Questions about a helical binder for an anti-sigma factor antagonist

Target, an anti-sigma factor antagonist from a gammaproteobacterium (possibly one domain of it): MEVKAERIGKTLVLAPVGHIETVGAGEFQRYINEEIENTDETVILDMGGVPTVSSAALRGVLLAARQAEDRGVTLVICSLTPPVREVFKMVGFDRLFTVTDSRDAALNA
Starting binder, a 71-residue minibinder: STLKEEASELLDFYGKLYEPMDKRMKKFIKKMEKKIKKAEKIKDFEKREKKMEKIFDEILDFFVQYKKENQ

A model of the two together, with the target as the first chain:
């Protein structure tokens, strides 16, 4: 798994690419914790490069959200692929997180 | 454990999402809370984390099936 990161003002954009099946939970948690700065207001998790998710990846997203919350940083998820969007609906994550259709929408959220 | 905390919060989230909880939901939540407490007592870190992962997956699977049955 590779994660592309860029900062736009007080927003950190993290874009994982590829399959998150084997290292999702711990790697997400560790990466988020290492990349967030105390001056950040928002973290955008751009899932557009992620074709599928496992339970481990879902645990990783929850752990990442906790890390952001503990630091006072808002988490927004964007660009869910259709298969991942369906999984999010089935587990109720669409009710738990702020989800936008695109990165641009997340930046303006 | 962070995974323990997330499993507990997921149970709380689902309990609130399906308020008022029916008997099946209440029974499942109690069962998972007991499993979490028992898993915390496992001394081997790797075995404890593996058990906690299975509990988390069991919670997700239950709510997927519960949602299908109550639509």
């Amino acid at each position: 798994m590779e994660v592309k990161a860029e900062r736009i003002g007080k927003t950190l954009v993290l874009a994982p690419v590829g399959h998150i099946e084997t290292v999702g939970a711990g790697e997400f948690q560790r990466y988020i914790n290492e990349e967030i700065e105390n001056t950040d207001e928002t973290v955008i998790l751009d899932m557009g490069g992620v074709p599928t998710v496992s339970s481990a990846a879902l645990r990783g997203v929850l752990l990442a959200a906790r890390q952001a919350e503990d630091r006072g940083v808002t988490l927004v998820i964007c660009s869910l692929t259709p298969p991942v969007r369906e999984v999010f609906k089935m587990v109720g994550f669409d009710r738990l997180f702020t989800v936008t259709d695109s990165r641009d929408a997340a930046l303006n959220a | 454990s962070t995974l323990k905390e997330e499993a507990s919060e997921l149970l709380d989230f689902y309990g609130k999402l399906y308020e008022p909880m029916d008997k099946r939901m209440k029974k499942f939540i109690k069962k998972m809370e007991k499993k979490i407490k028992k898993a915390e007592k496992i001394k081997d870190f790797e075995k404890r984390e593996k058990k906690m992962e299975k509990i988390f997956d069991e919670i997700l699977d239950f709510f997927v099936q519960y949602k299908k049955e109550n639509q």

Proteins of this kind help control transcription by binding anti-sigma factors. The site has two parts: a helical face running from Ser55 through Leu58, Arg59, Leu62, Leu63 and Arg66 to Asp70, and a neighboring stretch from Lys89 to Leu96. It is mostly greasy, with arginines exposed along it.

The binder meets it with helices 1 and 3. On helix 1, Glu5, Glu6 and Glu9 pair with target Arg66, while Phe13 and Tyr14 reach the Lys89–Leu96 stretch. On helix 3, Glu53 and Asp57 pair with target Arg59, and Leu60 sits among Ser55, Leu58 and Val91. Everything here, structures and outcomes alike, is computed; nothing has been measured, so whether any design really binds is unknown.

Each step tries one or two swaps on the best design so far, which at first is the starting binder.

Problem: Binder Leu17, on helix 1, only grazes target Arg95. What does a larger aromatic ring do there, in the swap Leu17Phe?

Solution: Predicted binding is weaker, so the starting binder stays the best design so far. The model gives Phe17 no reliable placement. Perhaps the ring is too bulky for this edge.

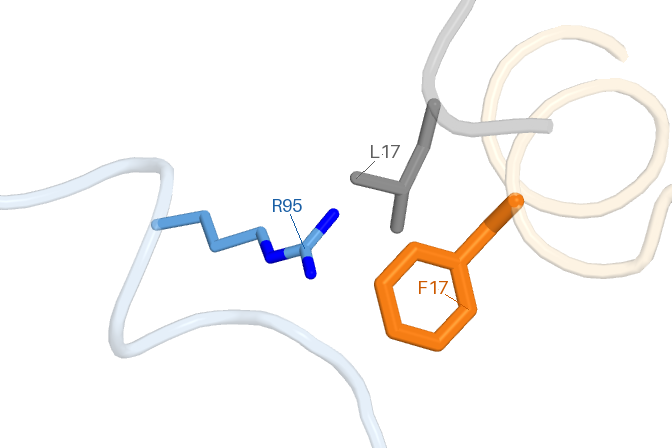
Close-up of Leu17Phe near target Arg95, with the old side chain in gray, the new one in orange and the target in blue. Here and below, any dashes link polar atoms that lie close in one sampled model; the description keeps to bonds found in a majority of the models.

Problem: Now put a positive charge at the same helix 1 position, where Leu17 has its slight contact with Arg95. What does Leu17Lys change?

Solution: Very little: predicted binding is about level, and the swap is not kept. Lys17 has no lasting contact with the target, and a few contacts elsewhere drop out. Since Leu17 contributes little contact here, there is probably little to lose.

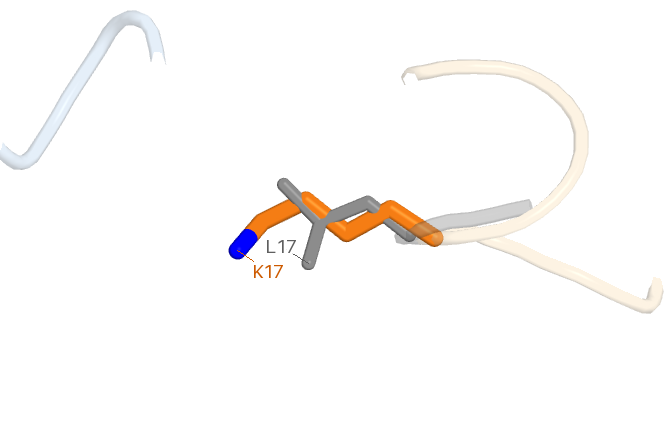
Close-up of Leu17Lys, with the old binder laid onto the new pose; no target residue is near enough to draw.

Problem: Phe13, on helix 1, packs against target Gly92, Arg95 and Leu96. Does it need its ring, or will the smaller Phe13Leu serve?

Solution: There is no clear predicted gain or loss, and Phe13 stays. Leu13 keeps only Leu96, while neighboring Leu17 picks up Arg95. A greasy side chain of either shape seems acceptable in this version of the binder.

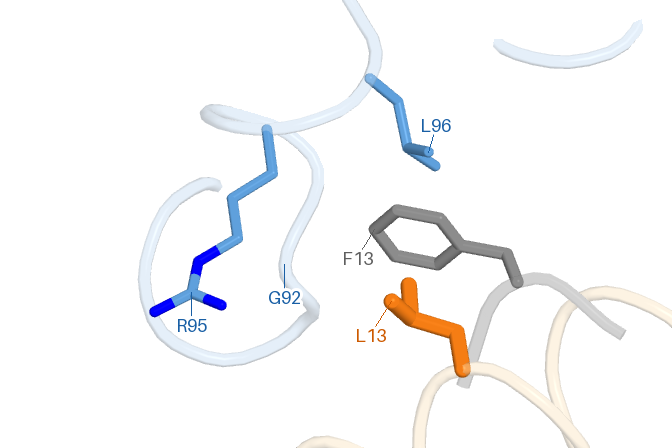
Close-up of Phe13Leu beside target Gly92, Arg95 and Leu96.

Problem: Two swaps arrive together. Leu17Asp puts an acid beside Arg95, and Asp57Ser, on helix 3, removes an acid that hydrogen-bonds to target Ser55 and forms a salt bridge with target Arg59. What does the pair do?

Solution: It brings a large predicted loss, and neither swap is carried forward. Neither new side chain is placed with confidence. Serine has no charge to offer Arg59, which may matter, but the pair cannot show which swap does the harm.

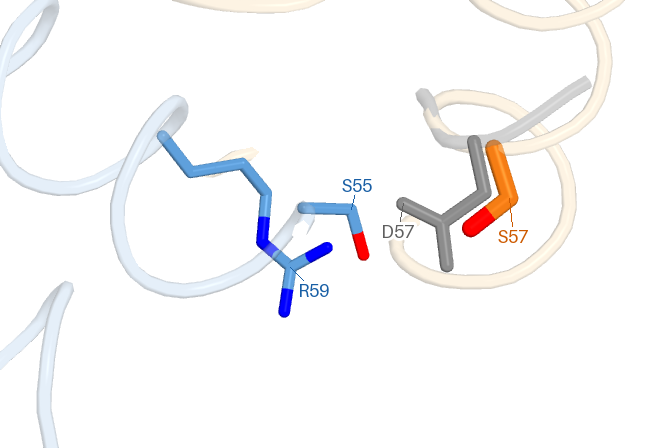
Close-up of Asp57Ser near target Ser55 and Arg59, with the variant laid onto the earlier design's pose.

Problem: Leu3, near the start of helix 1, packs on target Arg59. Would the flat ring of Leu3Phe cover that arginine better?

Solution: Predicted binding is much weaker, and Leu3 remains. No dependable position emerges for Phe3. The larger ring may simply not fit where leucine does.

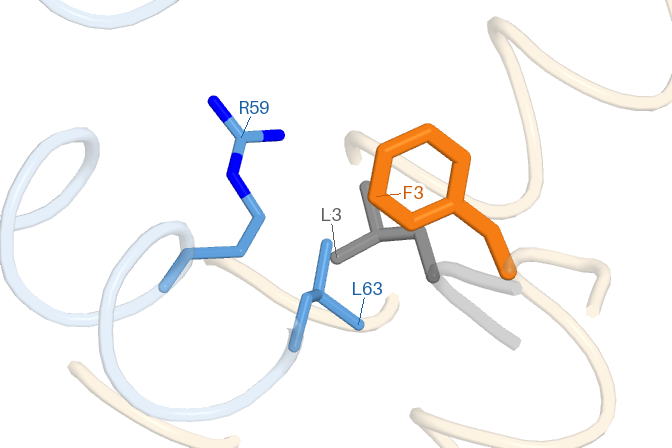
Close-up of Leu3Phe near target Arg59 and Leu63.

Problem: Leu60, on helix 3, packs on target Ser55, Leu58 and Val91. What if it becomes polar, through Leu60Gln?

Solution: The predicted loss is large, so leucine stays. The model cannot place Gln60 convincingly. A polar amide is probably a poor partner for Leu58 and Val91.

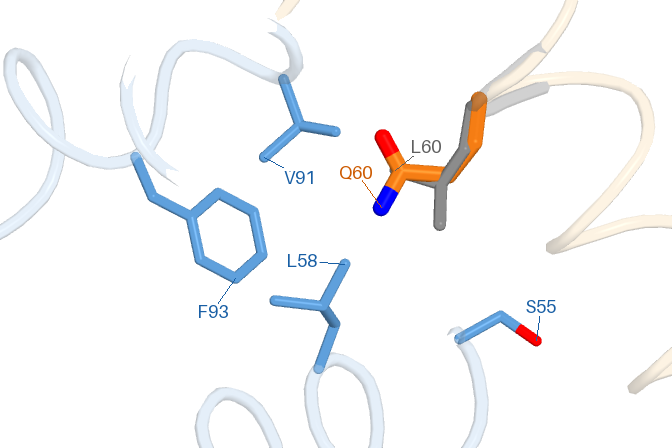
Close-up of Leu60Gln near target Ser55, Leu58, Val91 and Phe93, with the variant laid onto the earlier design's pose.

Problem: Another pair, both on helix 3. Glu53Lys reverses the charge of a residue that packs on target Arg59 and forms a salt bridge with it; Val64Pro replaces a valine that packs on target Met90. How does the binder take both?

Solution: Predicted binding is weaker, and both swaps are dropped. Neither Lys53 nor Pro64 gets a trustworthy pose. Lysine should repel Arg59 and proline tends to disrupt helices, so either could be at fault; the pair leaves that open.

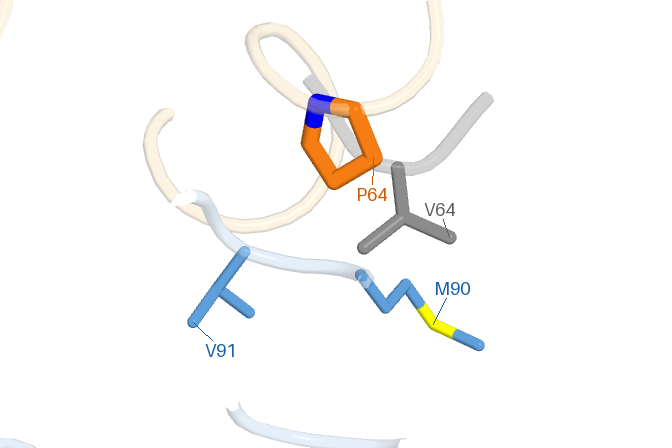
Close-up of Val64Pro near target Met90 and Val91.

Problem: Met52, on helix 3, has no lasting contact with the target. Can Met52Ile matter at all?

Solution: It can: there is a predicted gain, and Ile52 joins the best design so far. Ile52 still does not touch the target. Leu60 now also packs on Arg59, while Leu3 loses that residue and Lys67 loses its hydrogen bond to the backbone of Lys89. These mixed changes do not explain the gain.

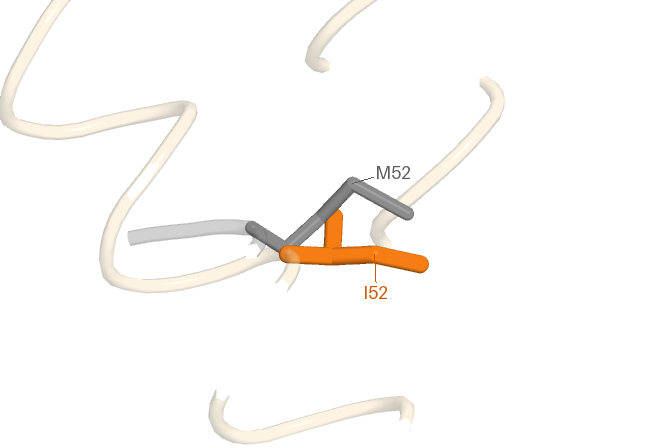
Close-up of Met52Ile; no target residue is near enough to draw.

Problem: With Ile52 in place, Leu60 packs on target Ser55, Leu58, Arg59, Val91 and Phe93. Is there a use for a larger, aromatic side chain here, as in Leu60Phe?

Solution: Predicted binding is stronger, and Phe60 is carried forward alongside Ile52. The ring packs on Leu58, Val91 and Phe93, and Leu3 regains Arg59. Phe13 trades Gly92 for Arg95. A broad greasy surface likely suits these greasy neighbors, in keeping with the poor showing of glutamine.

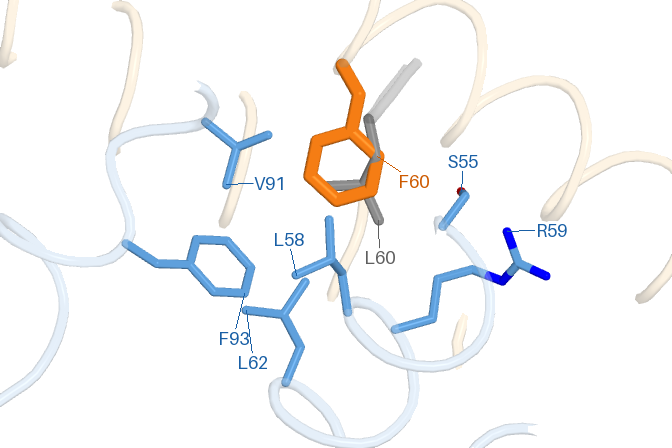
Close-up of Leu60Phe among target Ser55, Leu58, Arg59, Leu62, Val91 and Phe93.

Problem: Return to Phe13 on helix 1, which now packs on target Arg95 and Leu96. What does Phe13Leu do in this updated binder?

Solution: This time the predicted loss is large, and Phe13 stays. Leu13 has no settled pose. The same swap made no clear difference earlier, so its effect seems to depend on the rest of the binder; the contacts do not say why.

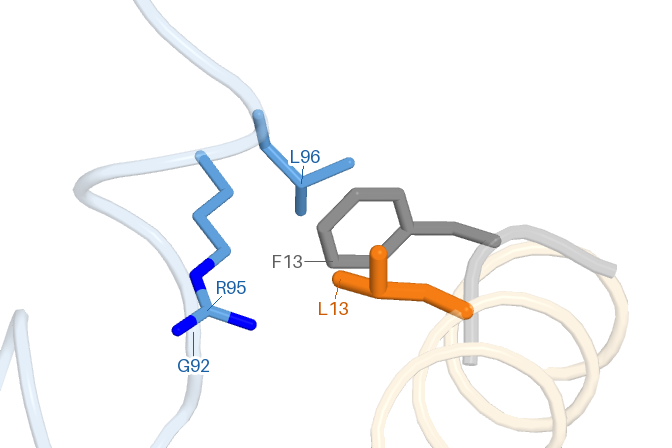
Close-up of Phe13Leu in the updated binder, beside target Gly92, Arg95 and Leu96.

Problem: Glu6, on helix 1, packs on target Leu63 and Arg66 and forms a salt bridge with Arg66. Lys67, on helix 3, hydrogen-bonds to the backbone of target Lys89. What follows from Glu6Arg and Lys67Ser together?

Solution: Predicted binding is much weaker, and neither swap is kept. The model is unsure where both new side chains go. Arg6 would set like charges against each other at Arg66, a plausible cause, though Lys67Ser may share the blame.

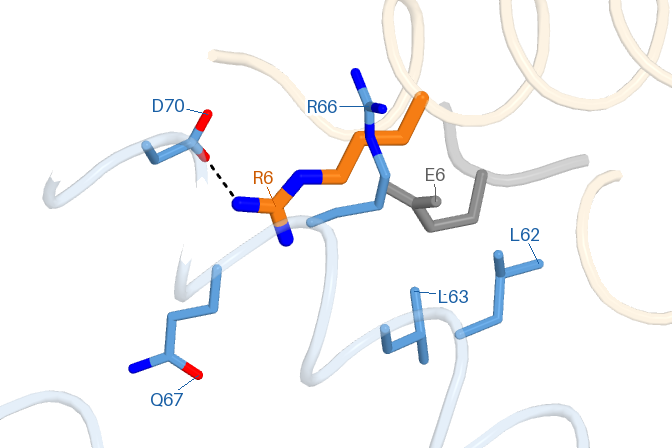
Close-up of Glu6Arg near target Leu62, Leu63, Arg66, Gln67 and Asp70.

Problem: Leu17, on helix 1, now packs on target Arg95. Does the longer, more flexible side chain of Leu17Met do anything different?

Solution: Predicted binding holds steady, and leucine stays. Met17 makes the same contact with Arg95. The two side chains are both greasy and similar in size, which probably explains the tie.

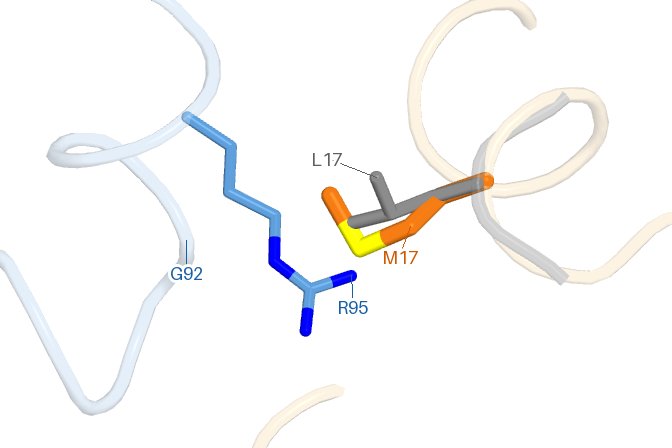
Close-up of Leu17Met near target Gly92 and Arg95.

Problem: Glu6 still packs on target Leu63 and Arg66 and keeps its salt bridge to Arg66. What does reversing its charge do on its own, with Glu6Lys?

Solution: It produces a large predicted loss, and Glu6 remains. Lys6 is not placed with confidence. With no second swap to confuse matters, repulsion between Lys6 and Arg66 is a reasonable inference.

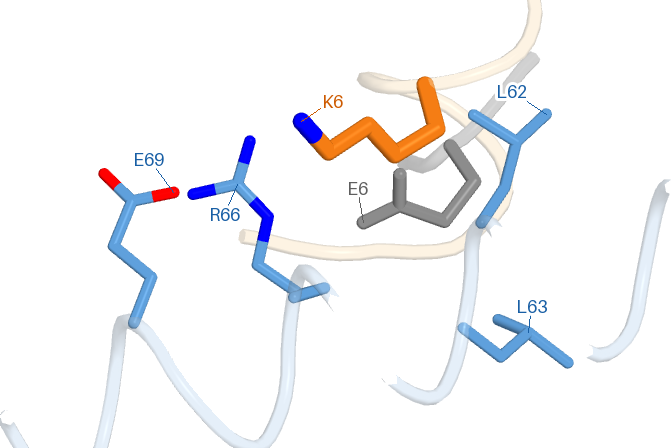
Close-up of Glu6Lys near target Leu62, Leu63, Arg66 and Glu69.

Problem: Glu53, on helix 3, packs on target Arg59. If packing is what counts, could the uncharged Glu53Met do the job?

Solution: Apparently not: predicted binding is much weaker, and glutamate stays. Met53 does still pack on Arg59, but Leu3 loses that residue and Phe13 loses Arg95. The missing negative charge beside Arg59 is the likely reason.

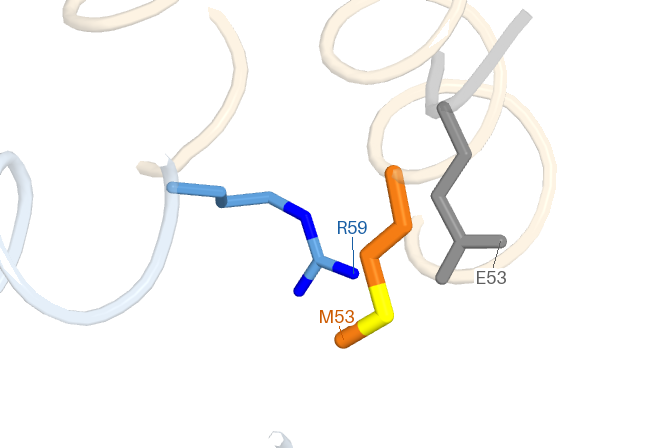
Close-up of Glu53Met near target Arg59.

Problem: Leu3, on helix 1, now packs on both Arg59 and Leu63 of the target. What happens with the much larger Leu3Trp?

Solution: There is a predicted loss, so Leu3 is kept. Trp3 has no lasting contact with the target, although Phe13 regains Gly92. As with phenylalanine, size is the likely trouble.

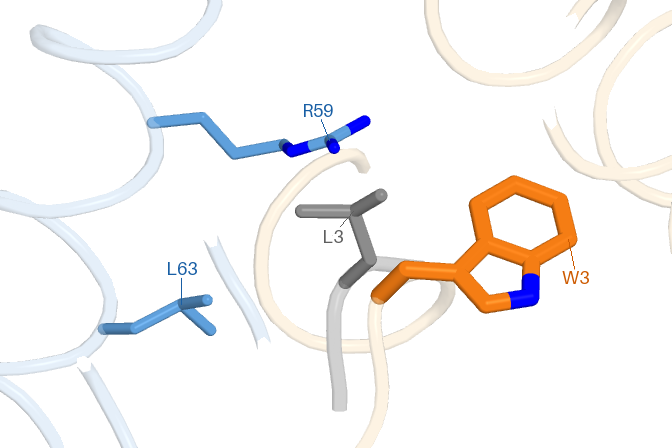
Close-up of Leu3Trp near target Arg59 and Leu63.

Problem: At the same position, where Leu3 packs on Arg59 and Leu63, try a small acid instead. Is Leu3Asp a good match for the arginine?

Solution: Predicted binding is much weaker, and leucine stays again. Yet Asp3 does form a salt bridge with Arg59. The new charge pair probably does not make up for the lost greasy contact with Leu63.

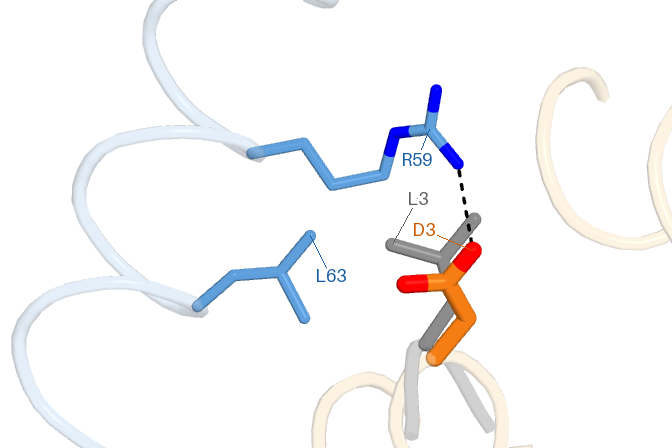
Close-up of Leu3Asp near target Arg59 and Leu63.

Problem: Two residues without lasting target contact change together: Lys4Tyr on helix 1 and Phe63Val on helix 3. What can such a pair do?

Solution: It gives a large predicted gain, and both swaps enter the best design so far. Tyr4 still touches nothing on the target, while Val63 packs on Val91. Phe13 regains Gly92, and Lys67 packs on Lys89 and Met90. The smaller valine may fit better beside Val91, but the gain belongs to the pair.

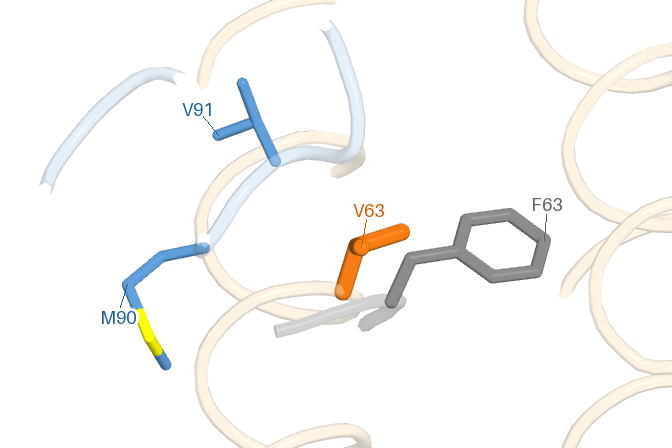
Close-up of Phe63Val near target Met90 and Val91.

Problem: Glu6, on helix 1, packs on target Arg66 and forms a salt bridge with it. Does Glu6Asp, which keeps the charge on a shorter side chain, work as well?

Solution: Predicted binding is weaker, and glutamate stays. Asp6 packs on Leu63 and Arg66 but loses the salt bridge. Ser1 gains hydrogen bonds to target Asp70, yet Leu3 lets go of Arg59. Aspartate is probably too short to keep the pairing.

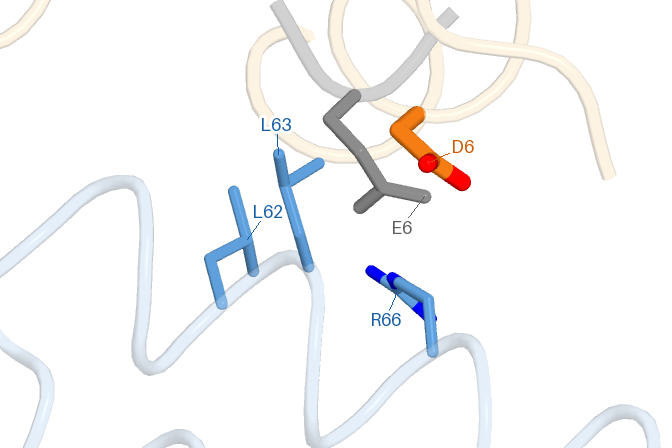
Close-up of Glu6Asp near target Leu62, Leu63 and Arg66.

The overall best design is therefore the starting binder with Lys4Tyr, Met52Ile, Leu60Phe and Phe63Val, and its predicted binding is far stronger than the start's.

Final binder: STLYEEASELLDFYGKLYEPMDKRMKKFIKKMEKKIKKAEKIKDFEKREKKIEKIFDEIFDFVVQYKKENQ

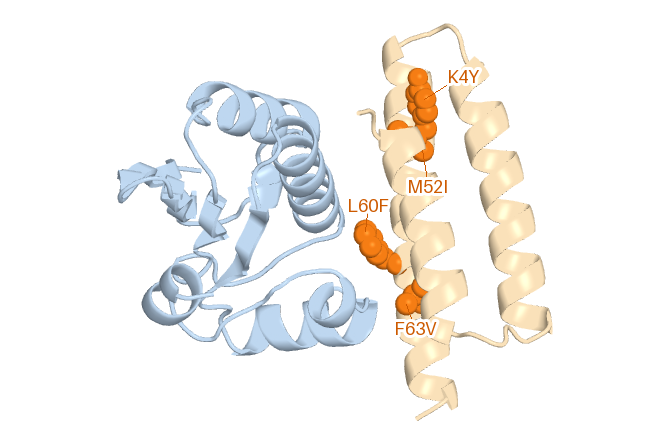
The whole final complex, target in pale blue and binder in pale orange, with the side chains that differ from the start as orange spheres.

What does this target want from a binder? The predictions favor acids facing its arginines. Position 6 wants glutamate for Arg66: lysine and the shorter aspartate both lose, as does arginine in a pair. Position 53 wants glutamate for Arg59, since methionine loses despite packing there. Asp57 also pairs with Arg59, but its replacement was tried only alongside another swap.

Between the charges, the predictions favor greasy side chains of the right size. Position 60 does best with phenylalanine against Leu58, Val91 and Phe93, and poorly with glutamine. Position 3 wants leucine, not a large ring or an acid. Position 13 is safest as phenylalanine, though leucine matched it in the starting binder. Position 17 is more forgiving: methionine and lysine make little difference, but phenylalanine loses.

Positions with little or no target contact still deserve attention: isoleucine at 52 helps for reasons the contacts do not show, and tyrosine at 4 with valine at 63 helps as a pair. Above all, avoid positive charge facing Arg66, and avoid polar groups among the greasy residues around Val91.